# A nanobody against an IclR family regulator

The target is an IclR family transcriptional regulator domain-containing protein from Fusobacteriaceae.

Target sequence: MKALYIYLEELSLKFKETFKVSVFDKNKIRVIASVESNDYYKITVPENAIFPLHAGAASKILICQLTEKKLNSLLPETLPKYTENTITSRDILKKELFKVNIKKIAFDNMEHSNTISAVAIPIYDKNNKIIAALSCPFFSNNTNESHINEIIIAMKDISEKISTTLINMSF

Starting nanobody, numbered sequentially along the chain rather than by an antibody scheme: EVKLVESGGGLVQPGGSLRLSCAASGSAVSNLQVGWYRQTPGKQRDLVADIQPVGILIYGDSVKGRFTISRDNTKNTVYLQMNSLKPEDTAVYYCYGQDYKRVEYWGQGTQVTVSS

In silico complex, binder last:
């Protein structure tokens, strides 16, 4: 656990952003660790926060390898709308998840909140199974392409260390 | 109505270079996820590269390090610079776009042939 927070803190200090690790646990998206930036205007993510399955970058990462049968059991055909950008069709969501699994990255374009976007990558075990999502929520109007691409590179660079830590924690 | 028009395909020798262009109309290219897929006869379309509205770049494994996707917002155009071309890069290259409502747009395709 301490090592996980050390890695998230390293990212947060370097980029001045919030970073979190989420898992798919008991059919829910649960945040297991979060480090917030020290900035006055910051995105707050409580530990153990629960997120919608269909709205959020981490959510899409965590469910993109679920079977169609499992997805149908978890999600109605019409999905709750939070913003104009929310995916509200289960069939459209399945197409998005297929692309997420191929690209190994997910993007939340104000799909849960009108002011917050996010990027997420999978954390794999040794069998290429997704065991967690590493994600960075950010204010949609206060970022640029170089910043987000550097964050993605840094998240990928640290992902193996996070994987090792999580495997040792019996998650 | 969003339309995507590809250009720049052709015949090139192994080791050569080509630049593909995808001109967009009906929407600013910066508001779309825009990218390139390629298809050989009898096979599924494979992701080559794409660029998200916020500038996140994604590359297929077989082209990483050789191909570069870029966007010119003033020309409303996305480019694919293809270097160190190999015979296995021979395919029809399709420009692909997606808006925030997940509506998909496809170009007509441009043939790239890498042959000695």
């Amino acid at each position: 656990m301490k090592a996980l927070y050390i890695y998230l803190e390293e990212l947060s200090l370097k980029f001045k952003e919030t970073f979190k690790v989420s898992v798919f646990d008991k059919n829910k998206i649960r945040v297991i660790a979060s480090v917030e930036s020290n900035d006055y205007y910051k995105i707050t993510v409580p530990e153990n926060a629960i997120f919608p399955l269909h709205a959020g970058a981490a959510s899409k990462i965590l469910i993109c390898q679920l079977t169609e049968k499992k997805l149908n059991s978890l999600l109605p055909e019409t999905l709750p709308k939070y913003t104009e950008n929310t995916i509200t069709s289960r069939d459209i969501l399945k197409k998005e998840l297929f692309k997420v699994n191929i690209k190994k990255i997910a993007f939340d374009n104000m799909e849960h909140s009108n002011t917050i976007s996010a990027v997420a990558i999978p954390i794999y075990d040794k069998n290429n199974k997704i065991i967690a999502a590493l994600s960075c929520p950010f204010f949609s109007n206060n970022t640029n392409e170089s910043h987000i691409n550097e964050i993605i590179i840094a998240m990928k660079d640290i992902s193996e260390k996070i994987s090792t830590t999580l495997i040792n924690m019996s998650f | 109505e969003v339309k995507l028009v590809e250009s720049g395909g052709g015949l090139v020798q192994p080791g050569g270079s080509l630049r593909l262009s995808c001109a967009a109309s009906g929407s600013a290219v910066s508001n779309l996820q825009v990218g390139w897929y390629r298809q050989t006869p009898g096979k599924q379309r494979d992701l080559v590269a794409d660029i998200q509205p916020v500038g996140i770049l994604i590359y297929g494994d077989s082209v990483k390090g050789r191909f570069t996707i870029s966007r010119d917002n003033t020309k409303n155009t996305v480019y694919l610079q293809m270097n160190s071309l190999k015979p296995e890069d021979t395919a029809v290259y399709y420009c692909y776009g997606q808006d925030y409502k997940r509506v998909e747009y496809w170009g007509q395709g441009t043939q790239v042939t890498v042959s000695s």

The structures here are computed, so every effect on binding is a prediction, not a measurement.

## The CDR2 and CDR3 contact patches

What happens when the binder takes V54F in CDR2 and Y96E in CDR3? It is predicted to bind far better, and this variant becomes the current lead. Val54 rests against the target's Phe107, whereas the larger Phe54 reaches Ser117, Phe138, Ser140, Thr143 and Ile148. At position 96, a hydrogen bond to the target's Lys99 becomes a salt bridge. Fuller burial and charge pairing could each help, and the credit cannot be divided. The gain comes despite the binder losing its backbone hydrogen bonds from Gly55 and Leu57 to Asn149, and its Arg71 salt bridge to Glu145.

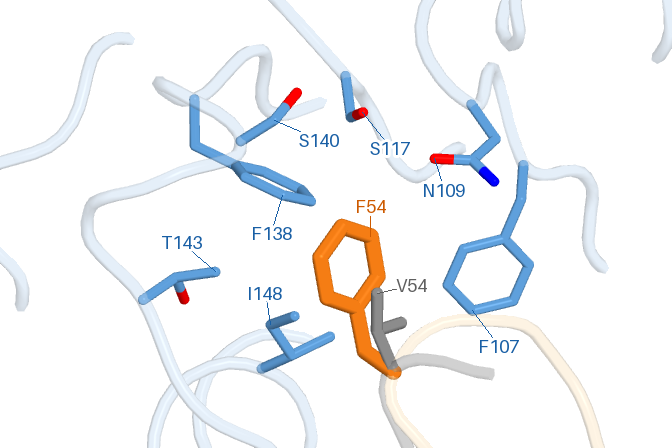
V54F near Phe107, Phe138 and Ile148, with the old side chain gray, the new one orange and target residues blue. Only one of the repeated predictions is pictured each time, with dashes for its possible hydrogen bonds; a bond that most other predictions lack is treated as absent in the text.

How does the binder respond to D50N in CDR2 with Y100T in CDR3? The pair is predicted to be damaging and is dropped. Asp50 forms a salt bridge with the target's helical Lys103, which neutral Asn50 only grazes. Tyr100 merely brushes the target's Glu84, and Thr100 has no lasting contact. The lost charge pair is the likelier cause, though neither change is isolated.

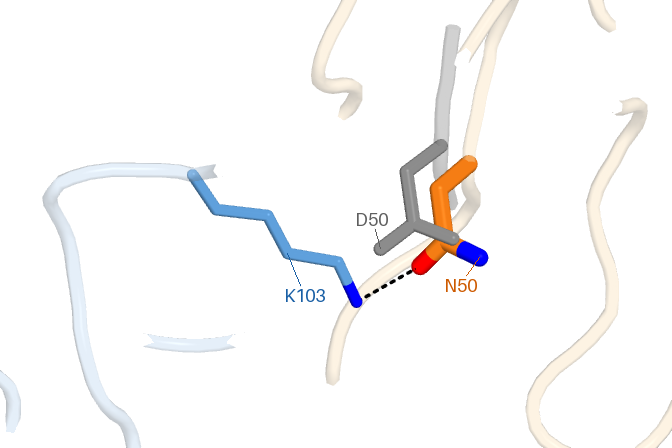
D50N beside the target's Lys103.

What does Y100K do on its own? This variant is superior by the score and becomes the current lead. The faint contact between Tyr100 and the target's Glu84 goes, and Lys100 finds no steady partner. Long-range attraction to the glutamate is conceivable, but the contacts do not explain the gain.

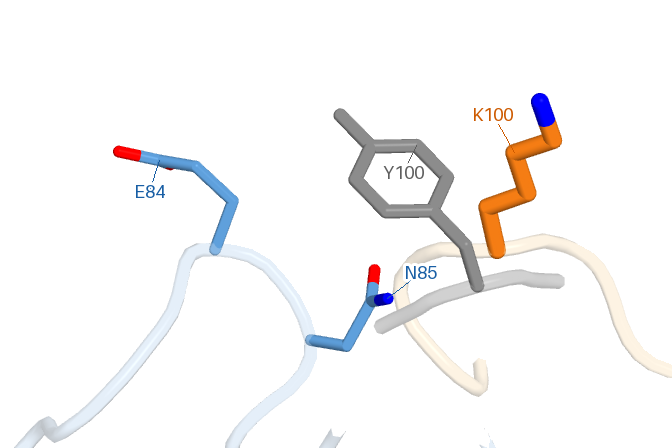
Y100K near the target's Glu84 and Asn85.

## CDR2 along the target's Phe107 strand

What follows from Q52T and P53I together? Predicted binding stays about the same, and the current lead stands. Thr52 lies against the target's Phe107 as Gln52 does, and Ile53 takes over proline's contacts with Phe107 and Asn109. Neighboring contacts shift a little, but this stretch of strand seems to accept either pair.

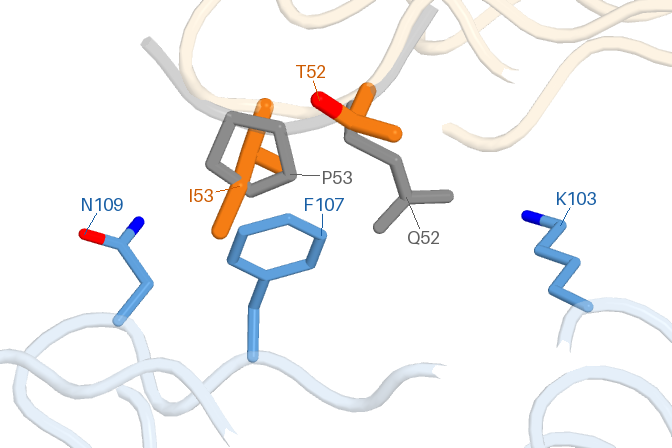
Q52T and P53I near the target's Lys103, Phe107 and Asn109.

What is the effect of I56A? The variant is predicted to bind better and takes over as the current lead. Ile56 touches the target's Phe107, Glu145 and Ile148, while Ala56 keeps only Phe107. However, the binder's Gly55 and Leu57 regain their backbone hydrogen bonds to Asn149, and Phe54 now meets Phe107. The smaller side chain probably lets the loop settle against the target's helix, which outweighs a few lost packing contacts.

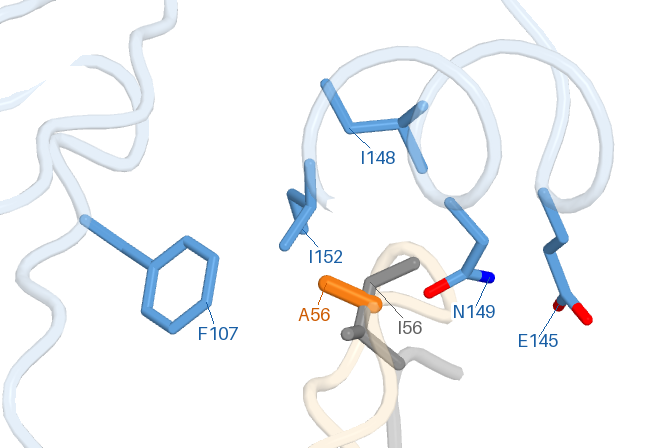
I56A among the target's Phe107, Glu145, Ile148, Asn149 and Ile152.

How does I58K fare in the same loop? It is inferior by the score and is set aside. Ile58 nestles against the target's Lys103, Ile105 and Phe107. Lys58 keeps the first two and adds a hydrogen bond to the Lys103 backbone, but it leaves Phe107 and brings its positive charge near the target's Lys156. Repulsion in an otherwise greasy spot plausibly costs more than the new bond returns.

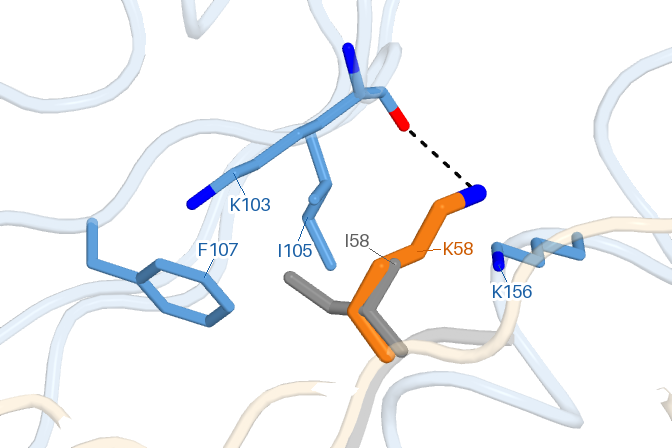
I58K with the target's Lys103, Ile105, Phe107 and Lys156.

What about F54L combined with I58L? The pair is predicted to be tolerated, with no gain, so it is not kept. Both positions lose touch with the target's Phe107, yet Leu54 still meets Phe138 and Ile148, and Leu58 still meets Lys103 and Ile105. Hydrophobic cover of those residues appears to matter more than the exact side chains supplying it.

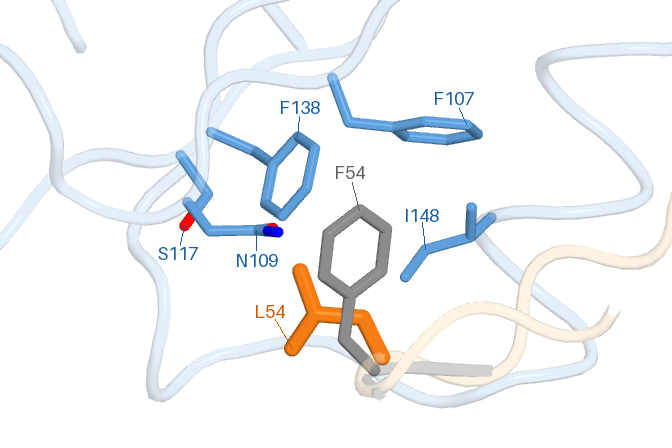
F54L near the target's Phe107, Phe138 and Ile148.

## Charged contacts and the loops around them

What comes of pairing D50L with R102S in CDR3? The variant is predicted to bind far worse and is discarded. In the current lead, Asp50 pairs with the target's Lys103. Arg102 lies along the target's Ile87 and Ile92 and forms salt bridges with its Glu96 and Glu111, despite the like charge of its Lys60 nearby. The variant cannot be placed reliably, so its contacts are unknown. Removing charge pairs from both loops is a plausible cause, with each change's share unresolved.

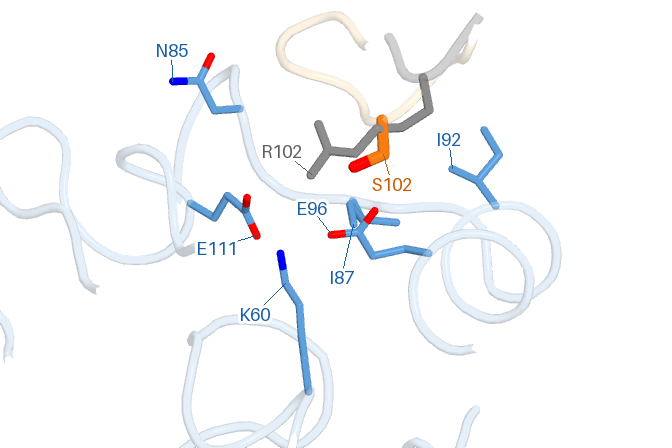
R102S with the target's Lys60, Ile87, Ile92, Glu96 and Glu111.

Does K101Y, next door in CDR3, make a difference? It is about level by the score, and Lys101 stays. Lysine and tyrosine both only skim the target's Ile92, so there seems to be little interaction to gain or lose.

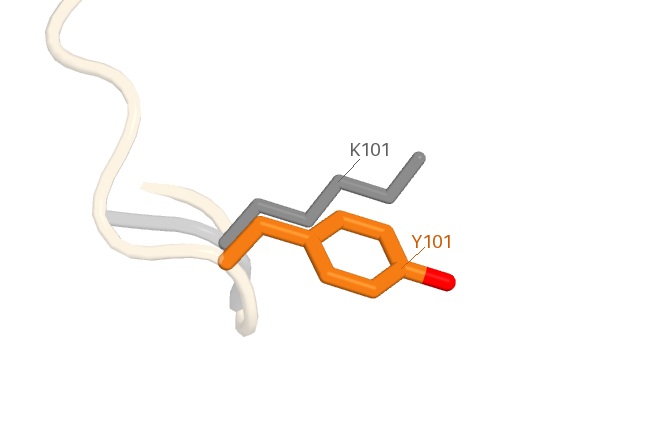
K101Y, with no target residue near enough to be drawn.

Back in CDR2, what does L57F do? It is predicted to be tolerated but no better, and is not adopted. Like Leu57, Phe57 rests on the target's Asn149 and hydrogen-bonds to it through the backbone. The ring also reaches Glu145, a charged surface that probably offers it little reward.

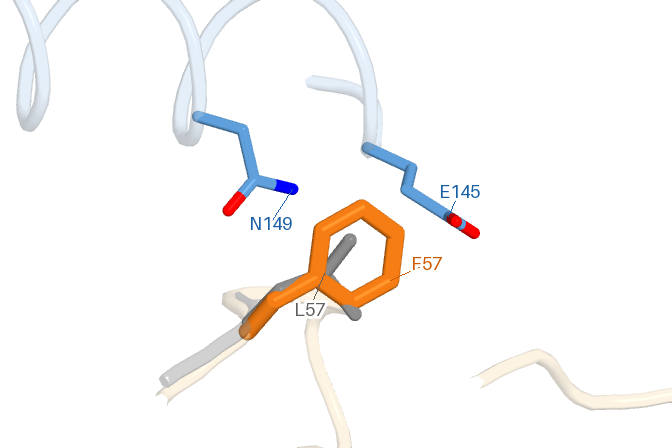
L57F beside the target's Glu145 and Asn149.

How does the binder handle R102P? It is predicted to bind worse, so Arg102 remains. Proline keeps the contact with the target's Ile92 but loses Ile87 and the salt bridges to the target's Glu96 and Glu111. Neither relief from the target's Lys60 nor a new hydrogen bond from the binder's Gln98 to Lys99 compensates. Arginine's reach and charge appear to suit this site, although proline may also strain the loop.

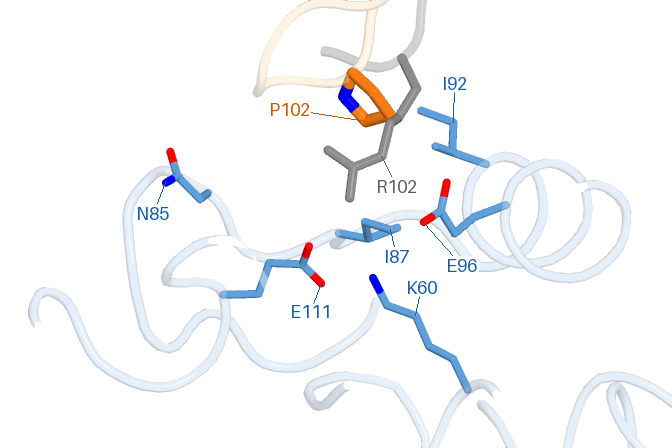
R102P with the target's Lys60, Ile87, Ile92, Glu96 and Glu111.

## The CDR2 tip between strands and helix

What does F54W bring? This change is predicted to be damaging and is not kept. Phe54 sits among the target's Phe107, Phe138 and Ile148. Trp54 touches Phe107 and Asn109 but loses the other two, suggesting that the double ring is too bulky to occupy the same hollow.

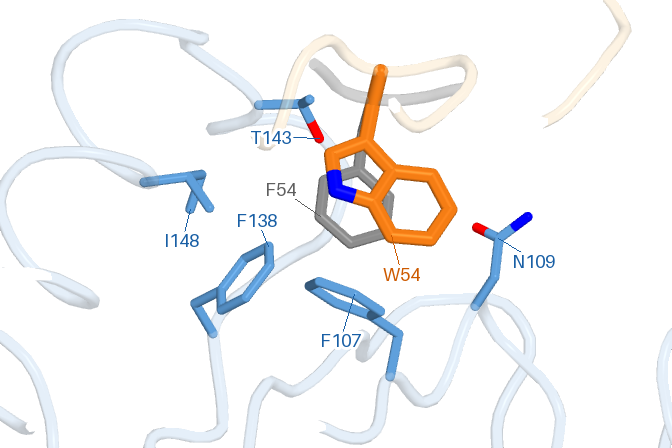
F54W near the target's Phe107, Asn109, Phe138 and Ile148.

What happens with F54L alongside A56K? The variant is far inferior by the score and is dropped. Phe54 and Ala56 both lie against the target's Phe107 in the current lead, but no trustworthy binding arrangement emerges for their replacements. Since Leu54 is tolerated alongside I58L, suspicion falls on Lys56. A long, charged side chain would plausibly fit badly where alanine outperforms isoleucine, though A56K is not tested alone.

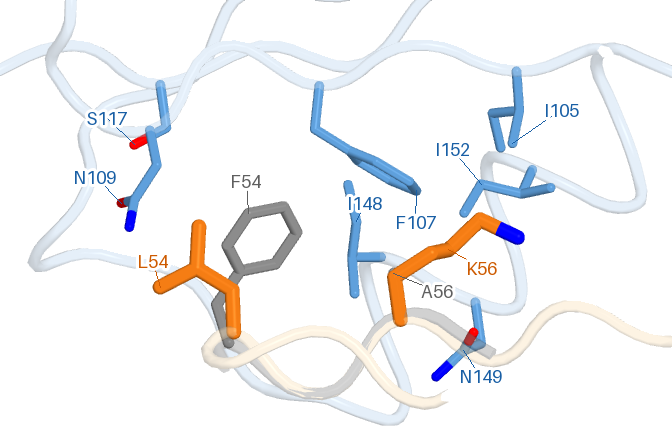
F54L and A56K laid onto the earlier design's pose, near the target's Ile105, Phe107, Ile148, Asn149 and Ile152.

And F54Y together with L57F? This variant is predicted to bind worse, leaving the current lead in place. Tyr54 keeps phenylalanine's partners, adds the target's Ser117 and Thr143, and hydrogen-bonds to Asn109 and Ser117. Phe57 retains only the backbone bond to Asn149, and the binder's Ile58 loses Phe107. L57F alone is neutral, which points toward the tyrosine or the combination. Burying a hydroxyl may cost more than its bonds repay, but the contacts do not settle this.

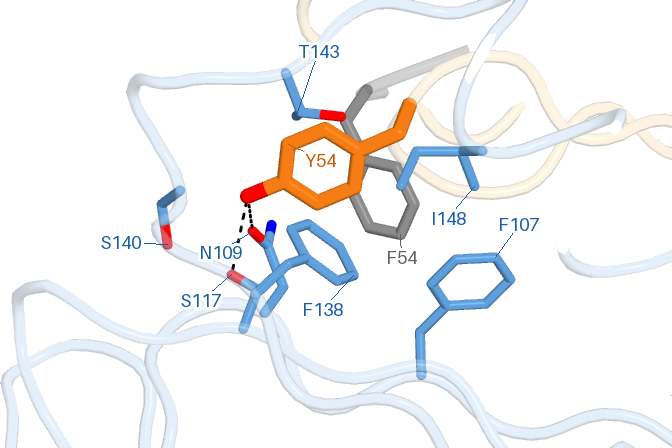
F54Y among the target's Phe107, Asn109, Ser117, Phe138, Thr143 and Ile148.

## CDR2 facing the target's Glu145 and Asn149

What is the result of L57R? Predicted binding is essentially unchanged, and Leu57 stays. Arg57 trades leucine's packing on the target's Asn149 for a salt bridge with Glu145, while the backbone hydrogen bond persists. If that salt bridge is exposed to water, it may be worth little.

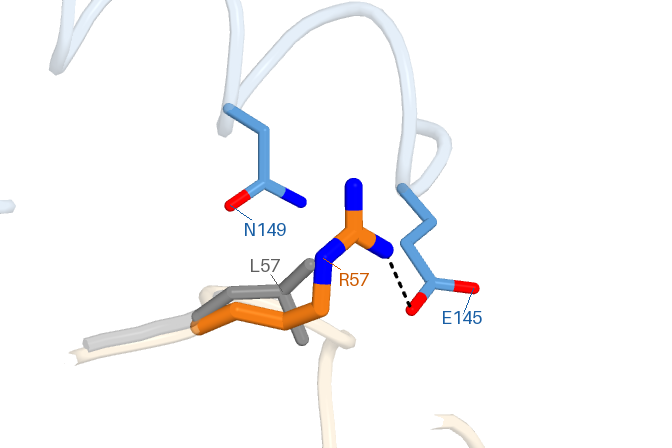
L57R beside the target's Glu145 and Asn149.

How does G55Y turn out? It is predicted to be damaging and is left out. Tyr55 preserves glycine's backbone bond to the target's Asn149 and leans on Glu145. However, the salt bridge from the binder's framework Arg71 to Glu145, present again in the current lead, disappears. The ring probably gets in the way of that pairing.

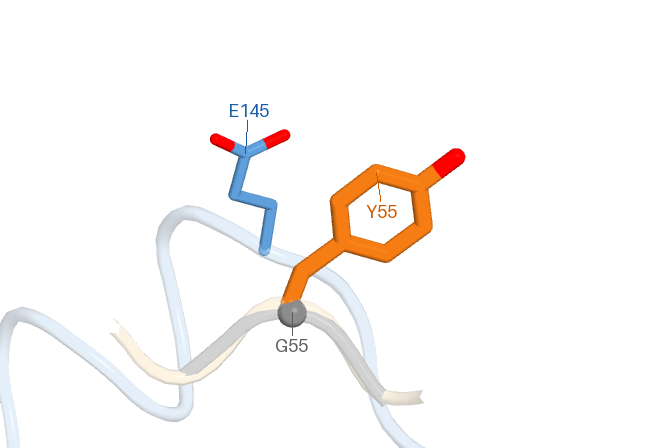
G55Y beside the target's Glu145.

What does L57I do? It ranks about even by the score and is not carried forward. Ile57 gives up side-chain contact with the target's Asn149 but keeps the backbone bond. As with phenylalanine and arginine, the main chain seems to supply what matters here.

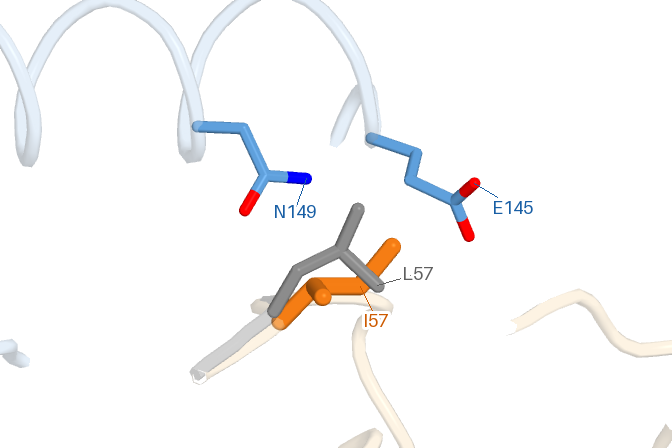
L57I beside the target's Glu145 and Asn149.

How does G55H compare with the current lead? It is predicted to bind worse, so Gly55 is retained. Like tyrosine, histidine presses on the target's Glu145, and the binder's Arg71 salt bridge is lost. Position 55 also loses its backbone bond to Asn149. Both results suggest that a ring crowds this spot, and glycine's flexibility may matter too.

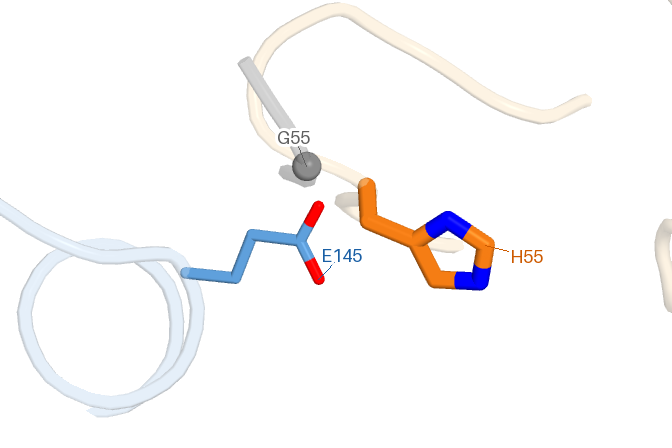
G55H beside the target's Glu145.

## The resulting design and the target's preferences

The best design overall carries V54F, I56A, Y96E and Y100K. It is predicted to bind far better than the starting nanobody, with a confidently modeled interface.

Its sequence: EVKLVESGGGLVQPGGSLRLSCAASGSAVSNLQVGWYRQTPGKQRDLVADIQPFGALIYGDSVKGRFTISRDNTKNTVYLQMNSLKPEDTAVYYCEGQDKKRVEYWGQGTQVTVSS

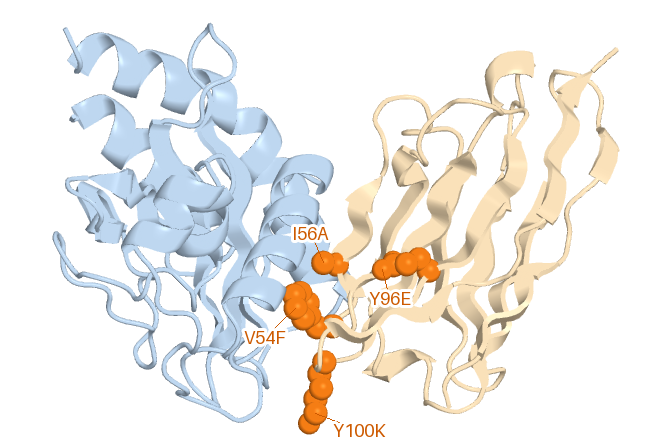
The whole final complex, with the target pale blue, the binder pale orange and side chains that differ from the start as orange spheres.

The predictions favor a compact, hydrophobic CDR2 over the target's Phe107. Binder position 54 suits phenylalanine, reaching Phe138 and Ile148, and position 58 suits isoleucine against Lys103 and Ile105; leucines at both are tolerated together. Small residues, Gly55 and Ala56, appear to let the loop's backbone bond with the target's Asn149 and leave room for the binder's Arg71 to reach Glu145.

Around this core, the predictions favor complementary charges. The binder's Asp50 meets the target's Lys103, and its Glu96 and Glu104 meet Lys99. Its Arg102 spans the target's Ile87 and Ile92 and pairs with the target's Glu96 and Glu111. Lysine is preferred to tyrosine at binder position 100 for no clear structural reason, while positions 52, 53, 57 and 101 accept the alternatives tried.

The changes to avoid, by these predictions, are tryptophan and probably tyrosine at 54, rings at 55, bulk at 56, lysine at 58, and the loss of Arg102 or, probably, Asp50.